Side-chain mutations in a minibinder against an Acidobacteriota protein

A tryptophan set in a loop is the most distinctive residue of the site examined here, which otherwise consists mostly of strands and further loops. The target is a gamma-butyrobetaine hydroxylase-like N-terminal domain-containing protein from Acidobacteriota, possibly represented by just one domain.

Target sequence: MDSLTGRRGRDEIEPREISQENNSQMRITWADGRVCNYDAVALRRSCPCAQCVNEWTGQRTLKPEAISDEVEIQDVSVVGRYALNFRWSDGHETGIYSFQYLRDLCELN

Starting minibinder, 83 residues in four helices and their loops: SSSPYTQADFMKDFIEDVIEENGSEELKSMFEYLIKGDASDESIDKFLRELMKNAGLDPDNPKHFKIFKEMLRAAIKELRAAS

Co-folded model of the target and the binder:
Amino acid sequence: MDSLTGRRGRDEIEPREISQENNSQMRITWADGRVCNYDAVALRRSCPCAQCVNEWTGQRTLKPEAISDEVEIQDVSVVGRYALNFRWSDGHETGIYSFQYLRDLCELN
Amino acid sequence: SSSPYTQADFMKDFIEDVIEENGSEELKSMFEYLIKGDASDESIDKFLRELMKNAGLDPDNPKHFKIFKEMLRAAIKELRAAS
């Protein structure tokens, strides 16, 4: 029945532009016009991958203090039409951040 | 609305969209087999390769393949439990 999690409209999770002014920040402009700014350290601490979050319980296993306040985004790649993958200055690269997740993170701020 | 967003949730949406937009009868049959029948590592790999190809992704990218496989396993577990 409800196999999808999408309470958001397609324009709210469709990126129009993804850019960086520097390696410590990323910006997404969504198709609905919303502009979201993301701090690299906060994004790294929010990584949803199986190394950072227990896949069965949903509890974060990553300790925030294990992540340097100086961590940077070294590379951003787009995965299909649904997600971004980051390579971090600490060598971490296993996270798939869906556009829905990125929009949710933006709305919390 | 209250549940944390998970990689399994992402993967369920991803599979559904790819099958609806580009799904062959073979891809649909592989998916049904994973849910109703055999969820062996070999069947998962076979399905994932075809799914990624149909989505325009590169299944020979080892980092992306490994990540998607972990998400797929989680999604299959949830879908099988819901049946």
């Amino acid at each position: 029945m409800d196999s999808l999690t999408g309470r958001r409209g397609r324009d709210e999770i469709e990126p129009r532009e993804i850019s960086q002014e520097n390696n410590s920040q990323m910006r997404i402009t969504w198709a609905d016009g919303r502009v979201c700014n993301y701090d690299a350290v906060a994004l790294r601490r929010s990584c949803p991958c199986a190394q950072c979050v227990n896949e069965w319980t949903g509890q974060r296993t990553l300790k925030p203090e294990a992540i340097s306040d100086e961590v940077e985004i070294q590379d951003v790649s787009v995965v299909g039409r649904y997600a971004l993958n980051f390579r971090w200055s600490d060598g971490h690269e296993t996270g798939i951040y869906s556009f829905q997740y990125l929009r949710d993170l933006c709305e919390l701020n | 609305s209250s549940s944390p967003y998970t990689q399994a949730d992402f993967m369920k949406d991803f599979i559904e969209d790819v099958i609806e937009e580009n799904g062959s009868e073979e891809l649909k049959s592989m998916f049904e087999y994973l849910i109703k029948g055999d969820a062996s590592d070999e069947s998962i790999d076979k399905f994932l390769r075809e799914l990624m190809k149909n989505a325009g992704l590169d299944p020979d990218n080892p980092k992306h393949f490994k990540i998607f496989k972990e998400m797929l396993r989680a999604a299959i577990k949830e879908l099988r439990a819901a049946s």

Nothing here is measured in the laboratory: the structures are computed, and each effect is judged from the predicted interface. All mutations are in the binder, and each design is built from and compared with the reference, meaning the best design so far.

Design 1. Helix 4 receives tryptophan in place of Ile67 and glutamate in place of Met71. Both original residues lie against target Ile96, and Ile67 also meets target Thr94. Next to the reference, this variant is predicted to bind the target worse. It cannot be placed reliably, so its contacts are unknown. A bulky ring or a charge may be a poor fit beside the nonpolar Ile96, but the two effects cannot be separated.

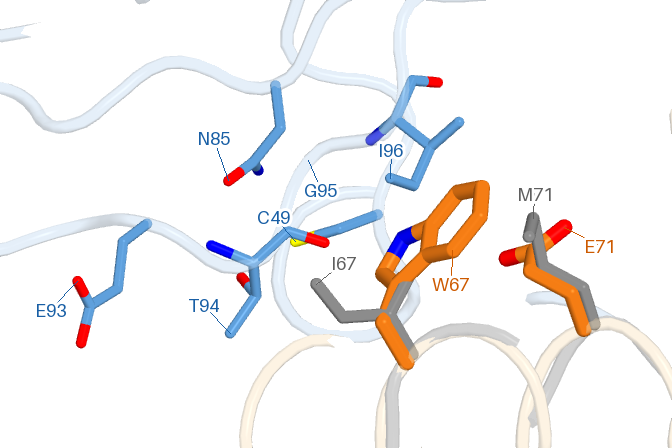
Trp67 and Glu71 overlaid on the earlier pose near target Thr94 and Ile96, with old side chains gray, new ones orange and target residues blue. Here and below, any dashes link polar atoms that lie close in one sampled model; the description keeps to bonds found in a majority of the models.

Design 2. Glutamate in place of Asp17 lengthens a helix 1 side chain that only grazes target Tyr82. With this mutation, the binder matches the reference in the prediction. Glu17 reaches target Arg10 and forms a salt bridge, which may be too exposed to water to add much. The mutation is not kept.

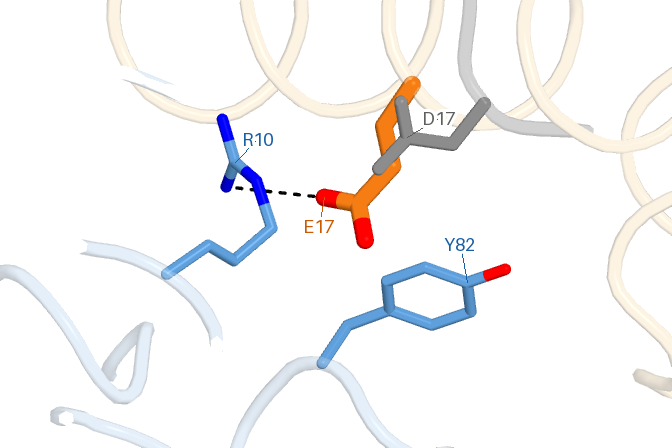
Glutamate in place of Asp17, with target Arg10 and Tyr82.

Design 3. Helix 1 takes arginine in place of Phe14, whose ring rests on target Tyr82. The variant shows essentially unchanged predicted binding and is set aside. Arg14 still lies on the tyrosine but brings its positive charge near target Arg7, while binder Asp13 gains a salt bridge to that same arginine. Repulsion and attraction may roughly cancel.

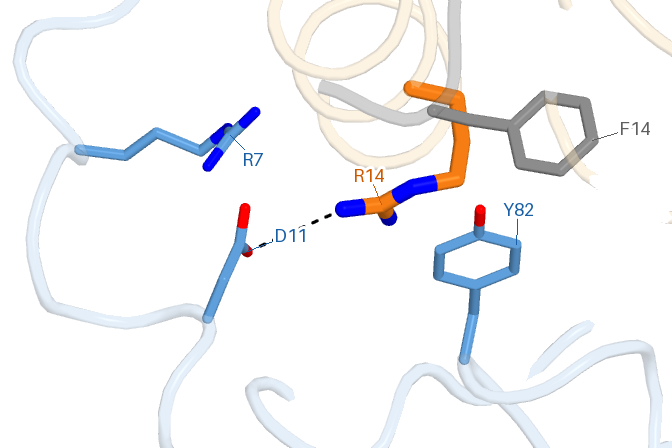
Arginine in place of Phe14, with target Arg7, Asp11 and Tyr82.

Design 4. Isoleucine in place of Leu57 reshapes a loop residue that contacts target Val79. This variant is predicted to bind about as well as the reference, which stays. Ile57 keeps the valine contact, although binder Phe10 parts from target Tyr82. The position appears to tolerate another aliphatic side chain of the same size.

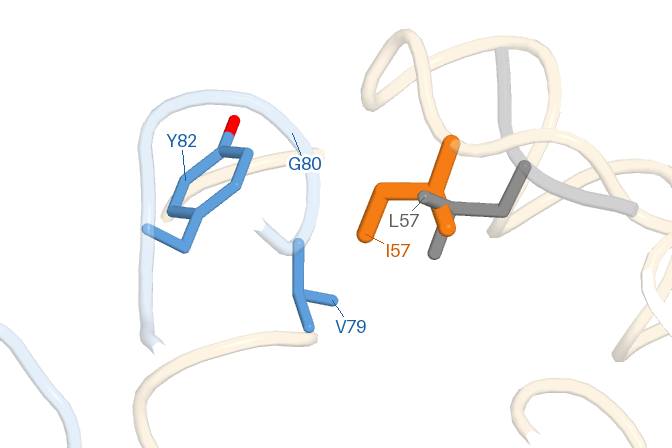
Isoleucine in place of Leu57, with target Val79, Gly80 and Tyr82.

Design 5. The mutations are tryptophan in place of Tyr5, a loop residue lying against target Tyr101, and methionine in place of Gln7, which meets target Pro48 and Cys49 from helix 1. With both present, the binder is predicted to underperform the reference. No dependable bound arrangement emerges. The larger ring or the loss of the polar amide could each disturb the fit of the binder's N-terminal end.

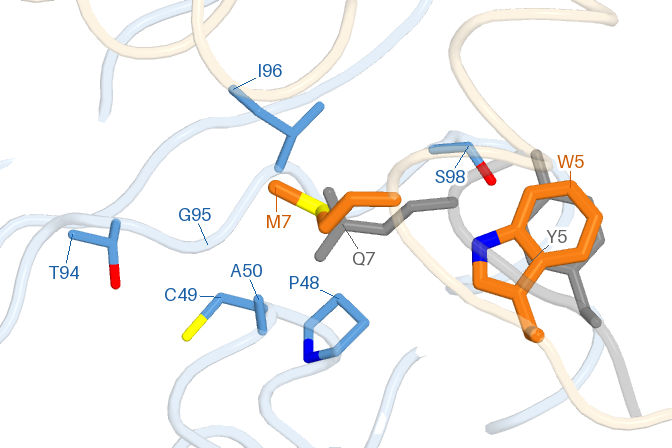
Tryptophan in place of Tyr5 and methionine in place of Gln7, near target Pro48, Cys49, Thr94 and Ile96.

Design 6. This design has phenylalanine in place of Leu57, beside target Val79, and arginine in place of Lys63, a helix 4 residue salt-bridged to target Glu93. It shows reduced binding in the prediction, and its position on the target is too uncertain to assign contacts. Since arginine preserves the charge, crowding by the aromatic ring is a plausible cause, though neither mutation is tested alone.

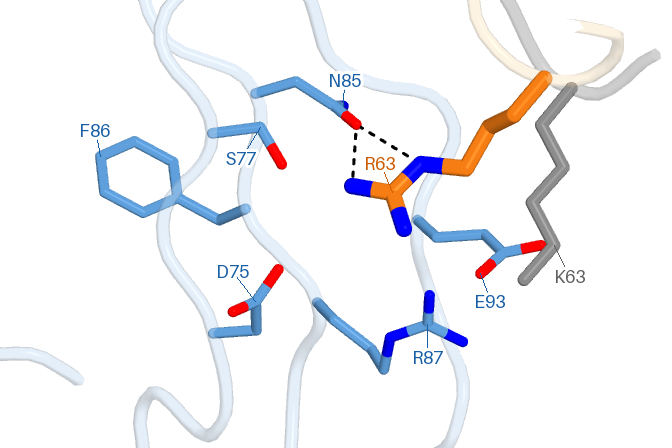
Arginine in place of Lys63, with target Asp75, Asn85, Arg87 and Glu93.

Design 7. Helix 1 carries glutamate in place of Asp9, which has no lasting contact with the target, and lysine in place of Glu16, which brushes target Ser3. Next to the reference, the variant is expected to bind equally well, and it is not retained. Neither new residue engages the target, which probably explains why even a charge reversal matters so little.

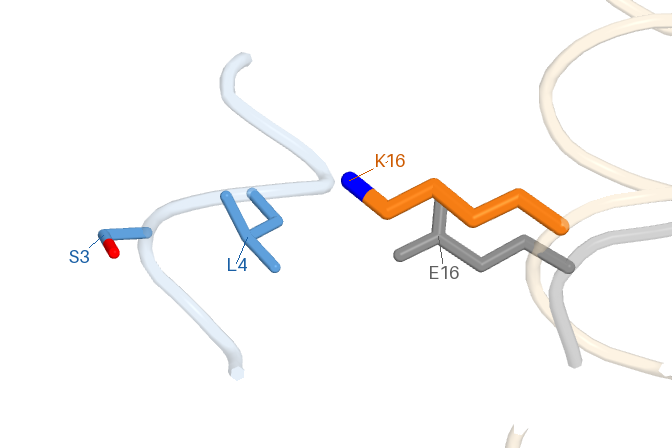
Lysine in place of Glu16, with target Ser3 and Leu4.

Design 8. Helix 4 takes threonine in place of Lys63, the partner of target Glu93, and arginine in place of Lys77, which lies on target Trp56. With this pair, the modelled binder matches the reference and does not replace it. Thr63 loses the salt bridge and only skims target Asn85, whereas Arg77 stays on the tryptophan and pairs with target Glu55. The gain may offset the loss.

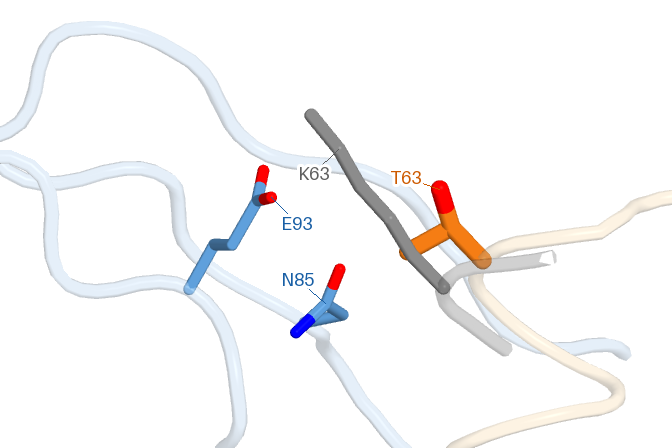
Threonine in place of Lys63, with target Asn85 and Glu93.

Design 9. Glutamine in place of Glu78 neutralizes a helix 4 residue that makes no persistent target contact. The variant shows greatly improved predicted binding and becomes the reference. Gln78 hydrogen-bonds to the backbone of target Glu55 and settles against Trp56. Elsewhere, binder Thr6, Gln7 and Phe10 gain contacts with target Glu55, Gly95 and Leu4, respectively. An amide can donate a hydrogen bond where a carboxylate cannot, and removing the charge probably also eases the approach to the acidic Glu55.

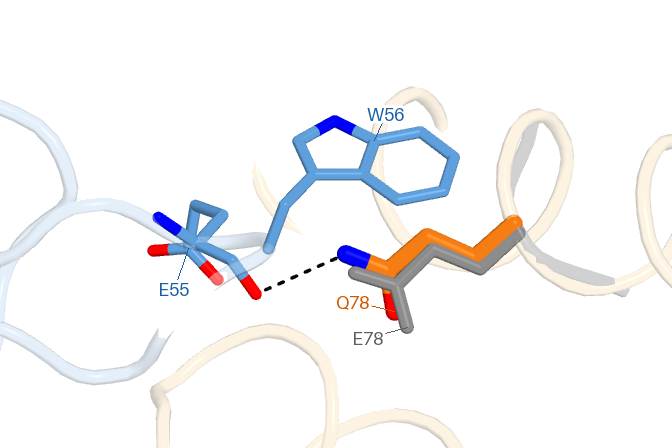
Glutamine in place of Glu78 beside target Glu55 and Trp56, with the old binder overlaid on the new pose.

Design 10. The mutations are arginine in place of Lys63, which now contacts target Asn85 as well as Glu93, and glutamate in place of Lys77, on target Trp56. Next to the reference, the variant is predicted to bind better, and both mutations are carried forward. Arg63 keeps the lysine's partners and adds a salt bridge to target Asp75, despite the like charge of target Arg87 nearby. Glu77 remains on the tryptophan. Binder His64 gains contact with target Val79, while helix 1 gives up some contact with target Leu4 and Tyr82. The broad guanidinium group may help by spanning the acidic residues, but Glu77 could share the credit.

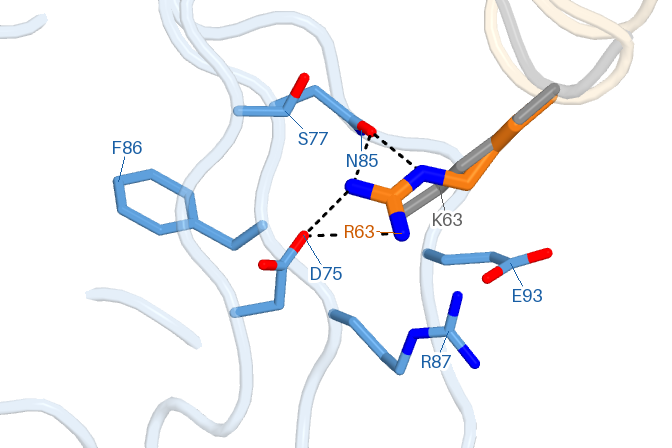
Arginine in place of Lys63, among target Asp75, Asn85, Arg87 and Glu93.

Design 11. Helix 4 receives phenylalanine in place of His64, which hydrogen-bonds to target Ser77 and touches Val79, and lysine in place of Gln78, at target Glu55 and Trp56. So altered, the binder is predicted to underperform the reference. Phe64 lies against target Ser77, Val79 and Asn85 without the hydrogen bond. Lys78 preserves the glutamine's contacts, and binder Thr6 gains a hydrogen bond to target Glu55. Losing the bond to the serine is a likely cost, although the new charge may also matter.

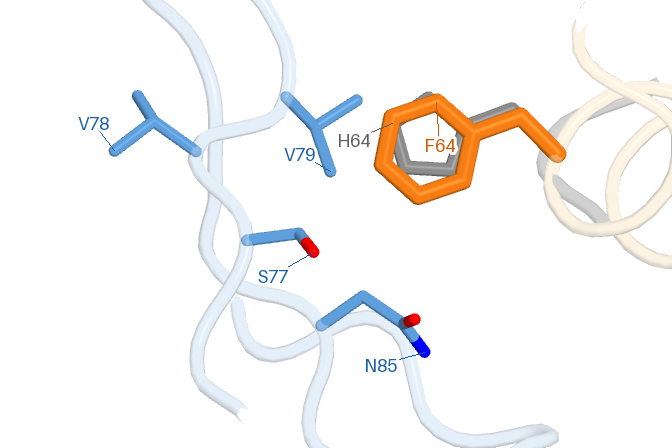
Phenylalanine in place of His64, with target Ser77, Val79 and Asn85.

Design 12. This design puts methionine in place of Glu20, a helix 1 residue salt-bridged to target Arg7, and arginine in place of Leu57, which sits against target Val79 and Tyr82. It shows sharply reduced predicted binding. Met20 finds no stable partner, Arg57 merely grazes target Arg81, and the binder shifts on the target. Some new packing appears, but binder Glu21 loses its salt bridge to target Arg81, and binder Gln7 its hydrogen bond to the target Thr94 backbone. Removing an acid from a basic neighborhood and putting a charge on a nonpolar patch may both contribute.

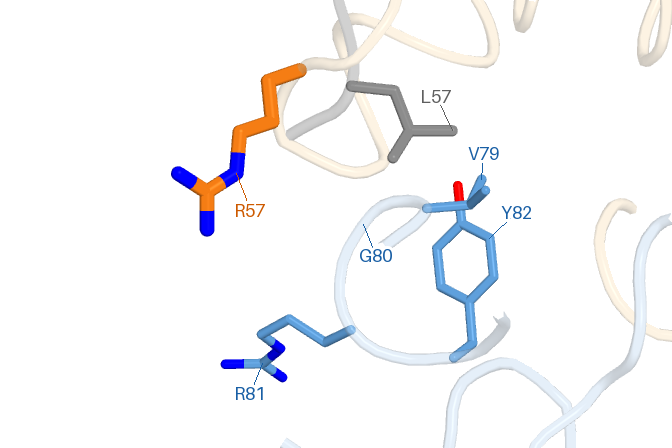
Arginine in place of Leu57, with target Val79, Arg81 and Tyr82.

Design 13. Asparagine in place of Arg63 accompanies histidine in place of Gln78. The arginine engages target Asp75, Asn85 and Glu93, and the glutamine engages target Glu55 and Trp56. Next to the reference, the variant is predicted to bind far worse. Asn63 holds the hydrogen bond to Asn85 but forms no salt bridges, and His78 touches the target loop without bonding to its backbone. Binder His64 also loses its bond to target Ser77. Weaker polar anchoring at both ends of helix 4 probably accounts for the drop.

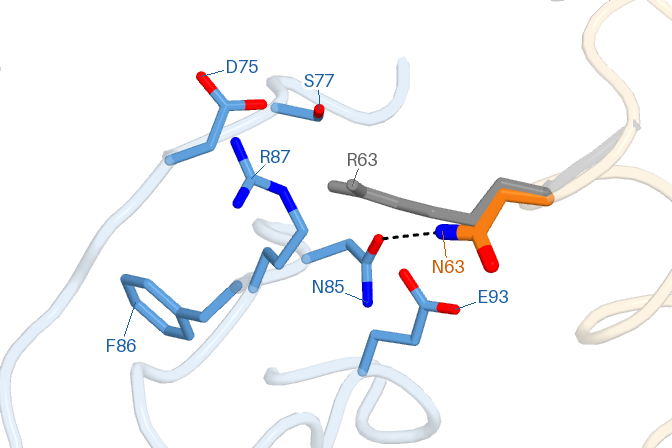
Asparagine in place of Arg63, with target Asp75, Asn85 and Glu93.

Design 14. Two mutations conserve charge: aspartate in place of Glu21, the helix 1 partner of target Arg81, and lysine in place of Arg63, which bridges target Asp75 and Glu93. With these, the binder underperforms the reference in the prediction. Asp21 keeps its salt bridge. Lys63 retains target Asn85 and Glu93 but misses Asp75, and the bond from binder His64 to target Ser77 again disappears. This is consistent with a preference for arginine at position 63, though the shorter acid cannot be excluded as a cause.

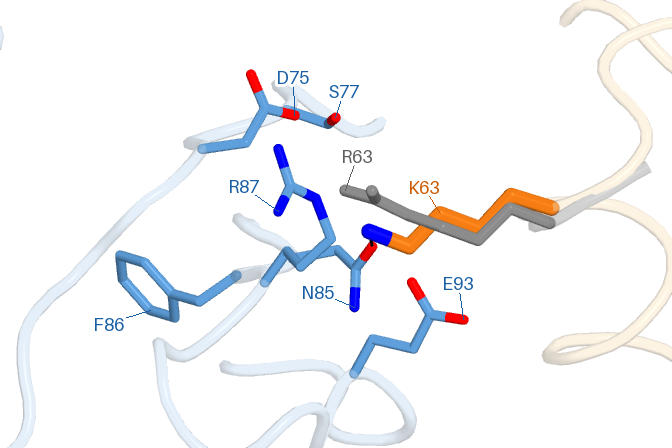
Lysine in place of Arg63, with target Asp75, Ser77, Asn85 and Glu93.

Design 15. Helix 1 takes lysine in place of Phe14, the ring against target Tyr82. The variant shows reduced computed binding. Lys14 still touches the tyrosine, but binder Glu21 loses its salt bridge to target Arg81. Binder Ala55 trades packing on Tyr82 for a backbone hydrogen bond, and binder Arg63 gains a bond to target Ser77. Arginine at position 14 is tolerated in design 3, so charge alone is an unlikely explanation. Its flat end may mimic a ring better than lysine does, or the different reference may matter.

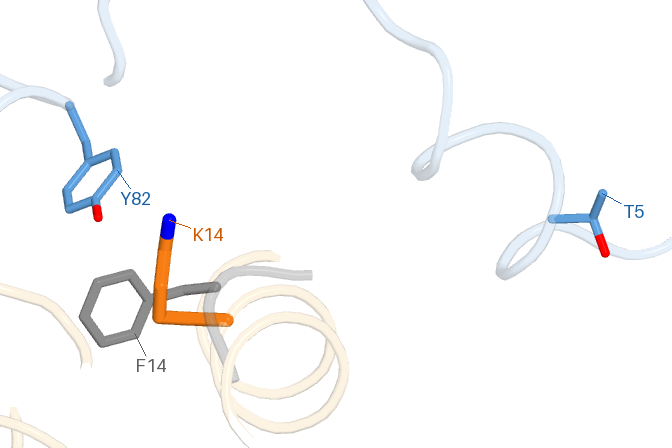
Lysine in place of Phe14, with target Thr5 and Tyr82.

Design 16. Helix 1 carries glutamate in place of both Asp13, which lightly touches target Leu4 and Thr5, and Asp17, which brushes target Arg7. With the pair, the binder is predicted to outperform the reference, and it takes over that role. Both glutamates lie against target Leu4, and Glu17 also meets target Ser3 and hydrogen-bonds to the Leu4 backbone. Binder Tyr5 gains contacts with target Pro48, Tyr101 and the Ile96 backbone. The extra methylene groups probably supply the reach needed for the target's N-terminal segment. Glu17 alone is neutral in design 2, so the gain may depend on Glu13 or on the mutations adopted since.

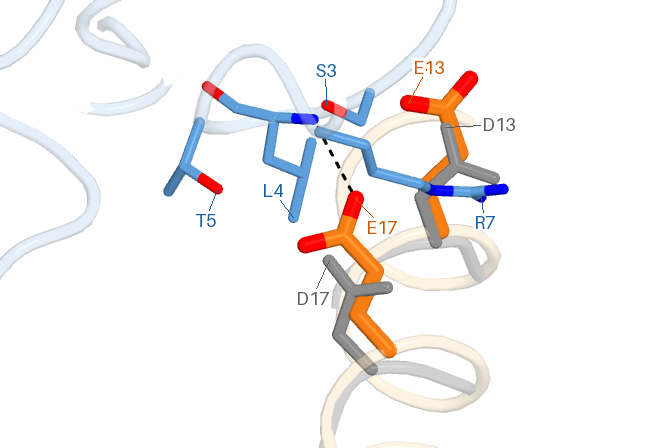
Glutamate in place of Asp13 and Asp17, with target Ser3, Leu4, Thr5 and Arg7.

Design 17. The mutations are lysine in place of Glu25 in helix 2 and glutamate in place of Asp45 in helix 3, where neither original residue has a regular target partner. Next to the reference, the variant is predicted to bind equally well, and it is not adopted. The new side chains also stay clear of the target, the likely reason for the lack of effect.

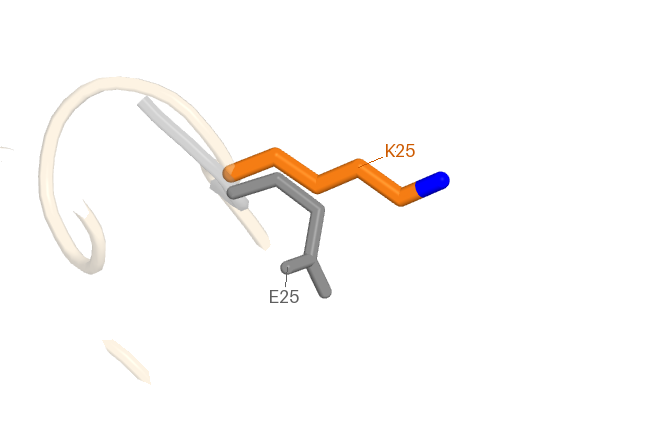
Lysine in place of Glu25, with no target residue near enough to draw.

Design 16 is the best overall and is predicted to bind far better than the starting design, with a confidently modelled interface. It carries the new residues Glu13, Glu17, Arg63, Glu77 and Gln78.

Final sequence: SSSPYTQADFMKEFIEEVIEENGSEELKSMFEYLIKGDASDESIDKFLRELMKNAGLDPDNPRHFKIFKEMLRAAIEQLRAAS

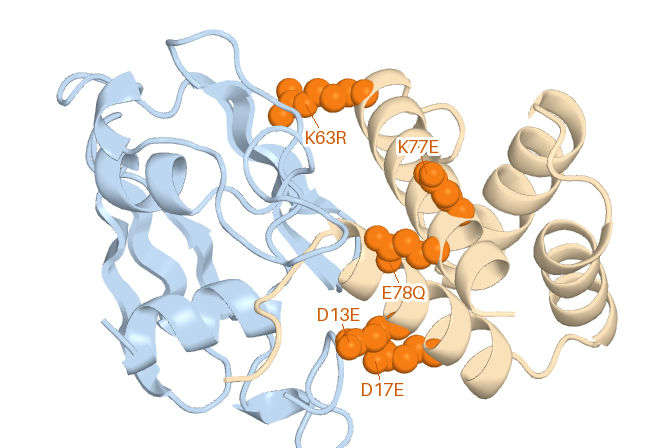
The final complex, with the target pale blue, the binder pale orange and the side chains that differ from the start as orange spheres.

The predictions favor a binder with polar anchors around a nonpolar center. The clearest preference is for glutamine at binder position 78, lying on target Trp56 and bonding to the Glu55 backbone. At the other end of helix 4, they favor arginine at 63, facing target Asp75 and Asn85, and a hydrogen-bonding histidine at 64, facing target Ser77. On helix 1, they favor glutamates at 13 and 17 that reach target Leu4, with an acid at 21 paired to target Arg81. Apart from Gln78, these preferences rest on paired mutations.

In the favored center, binder Phe10, Ile67 and Met71 cover target Ile96, a medium-sized aliphatic residue at 57 joins binder Phe68 on target Val79, and binder Phe14 meets target Tyr82. Binder Tyr5 and Gln7 add packing at target Pro48 and hydrogen bonds to the target backbone. The predictions disfavor lysine at 14, as well as designs that put large rings or charges at 57, 67 and 71, replace Tyr5 and Gln7 with less polar residues, or strip polar bonds from helix 4. Mutations away from the interface make little computed difference, and an added salt bridge does not by itself ensure a predicted gain.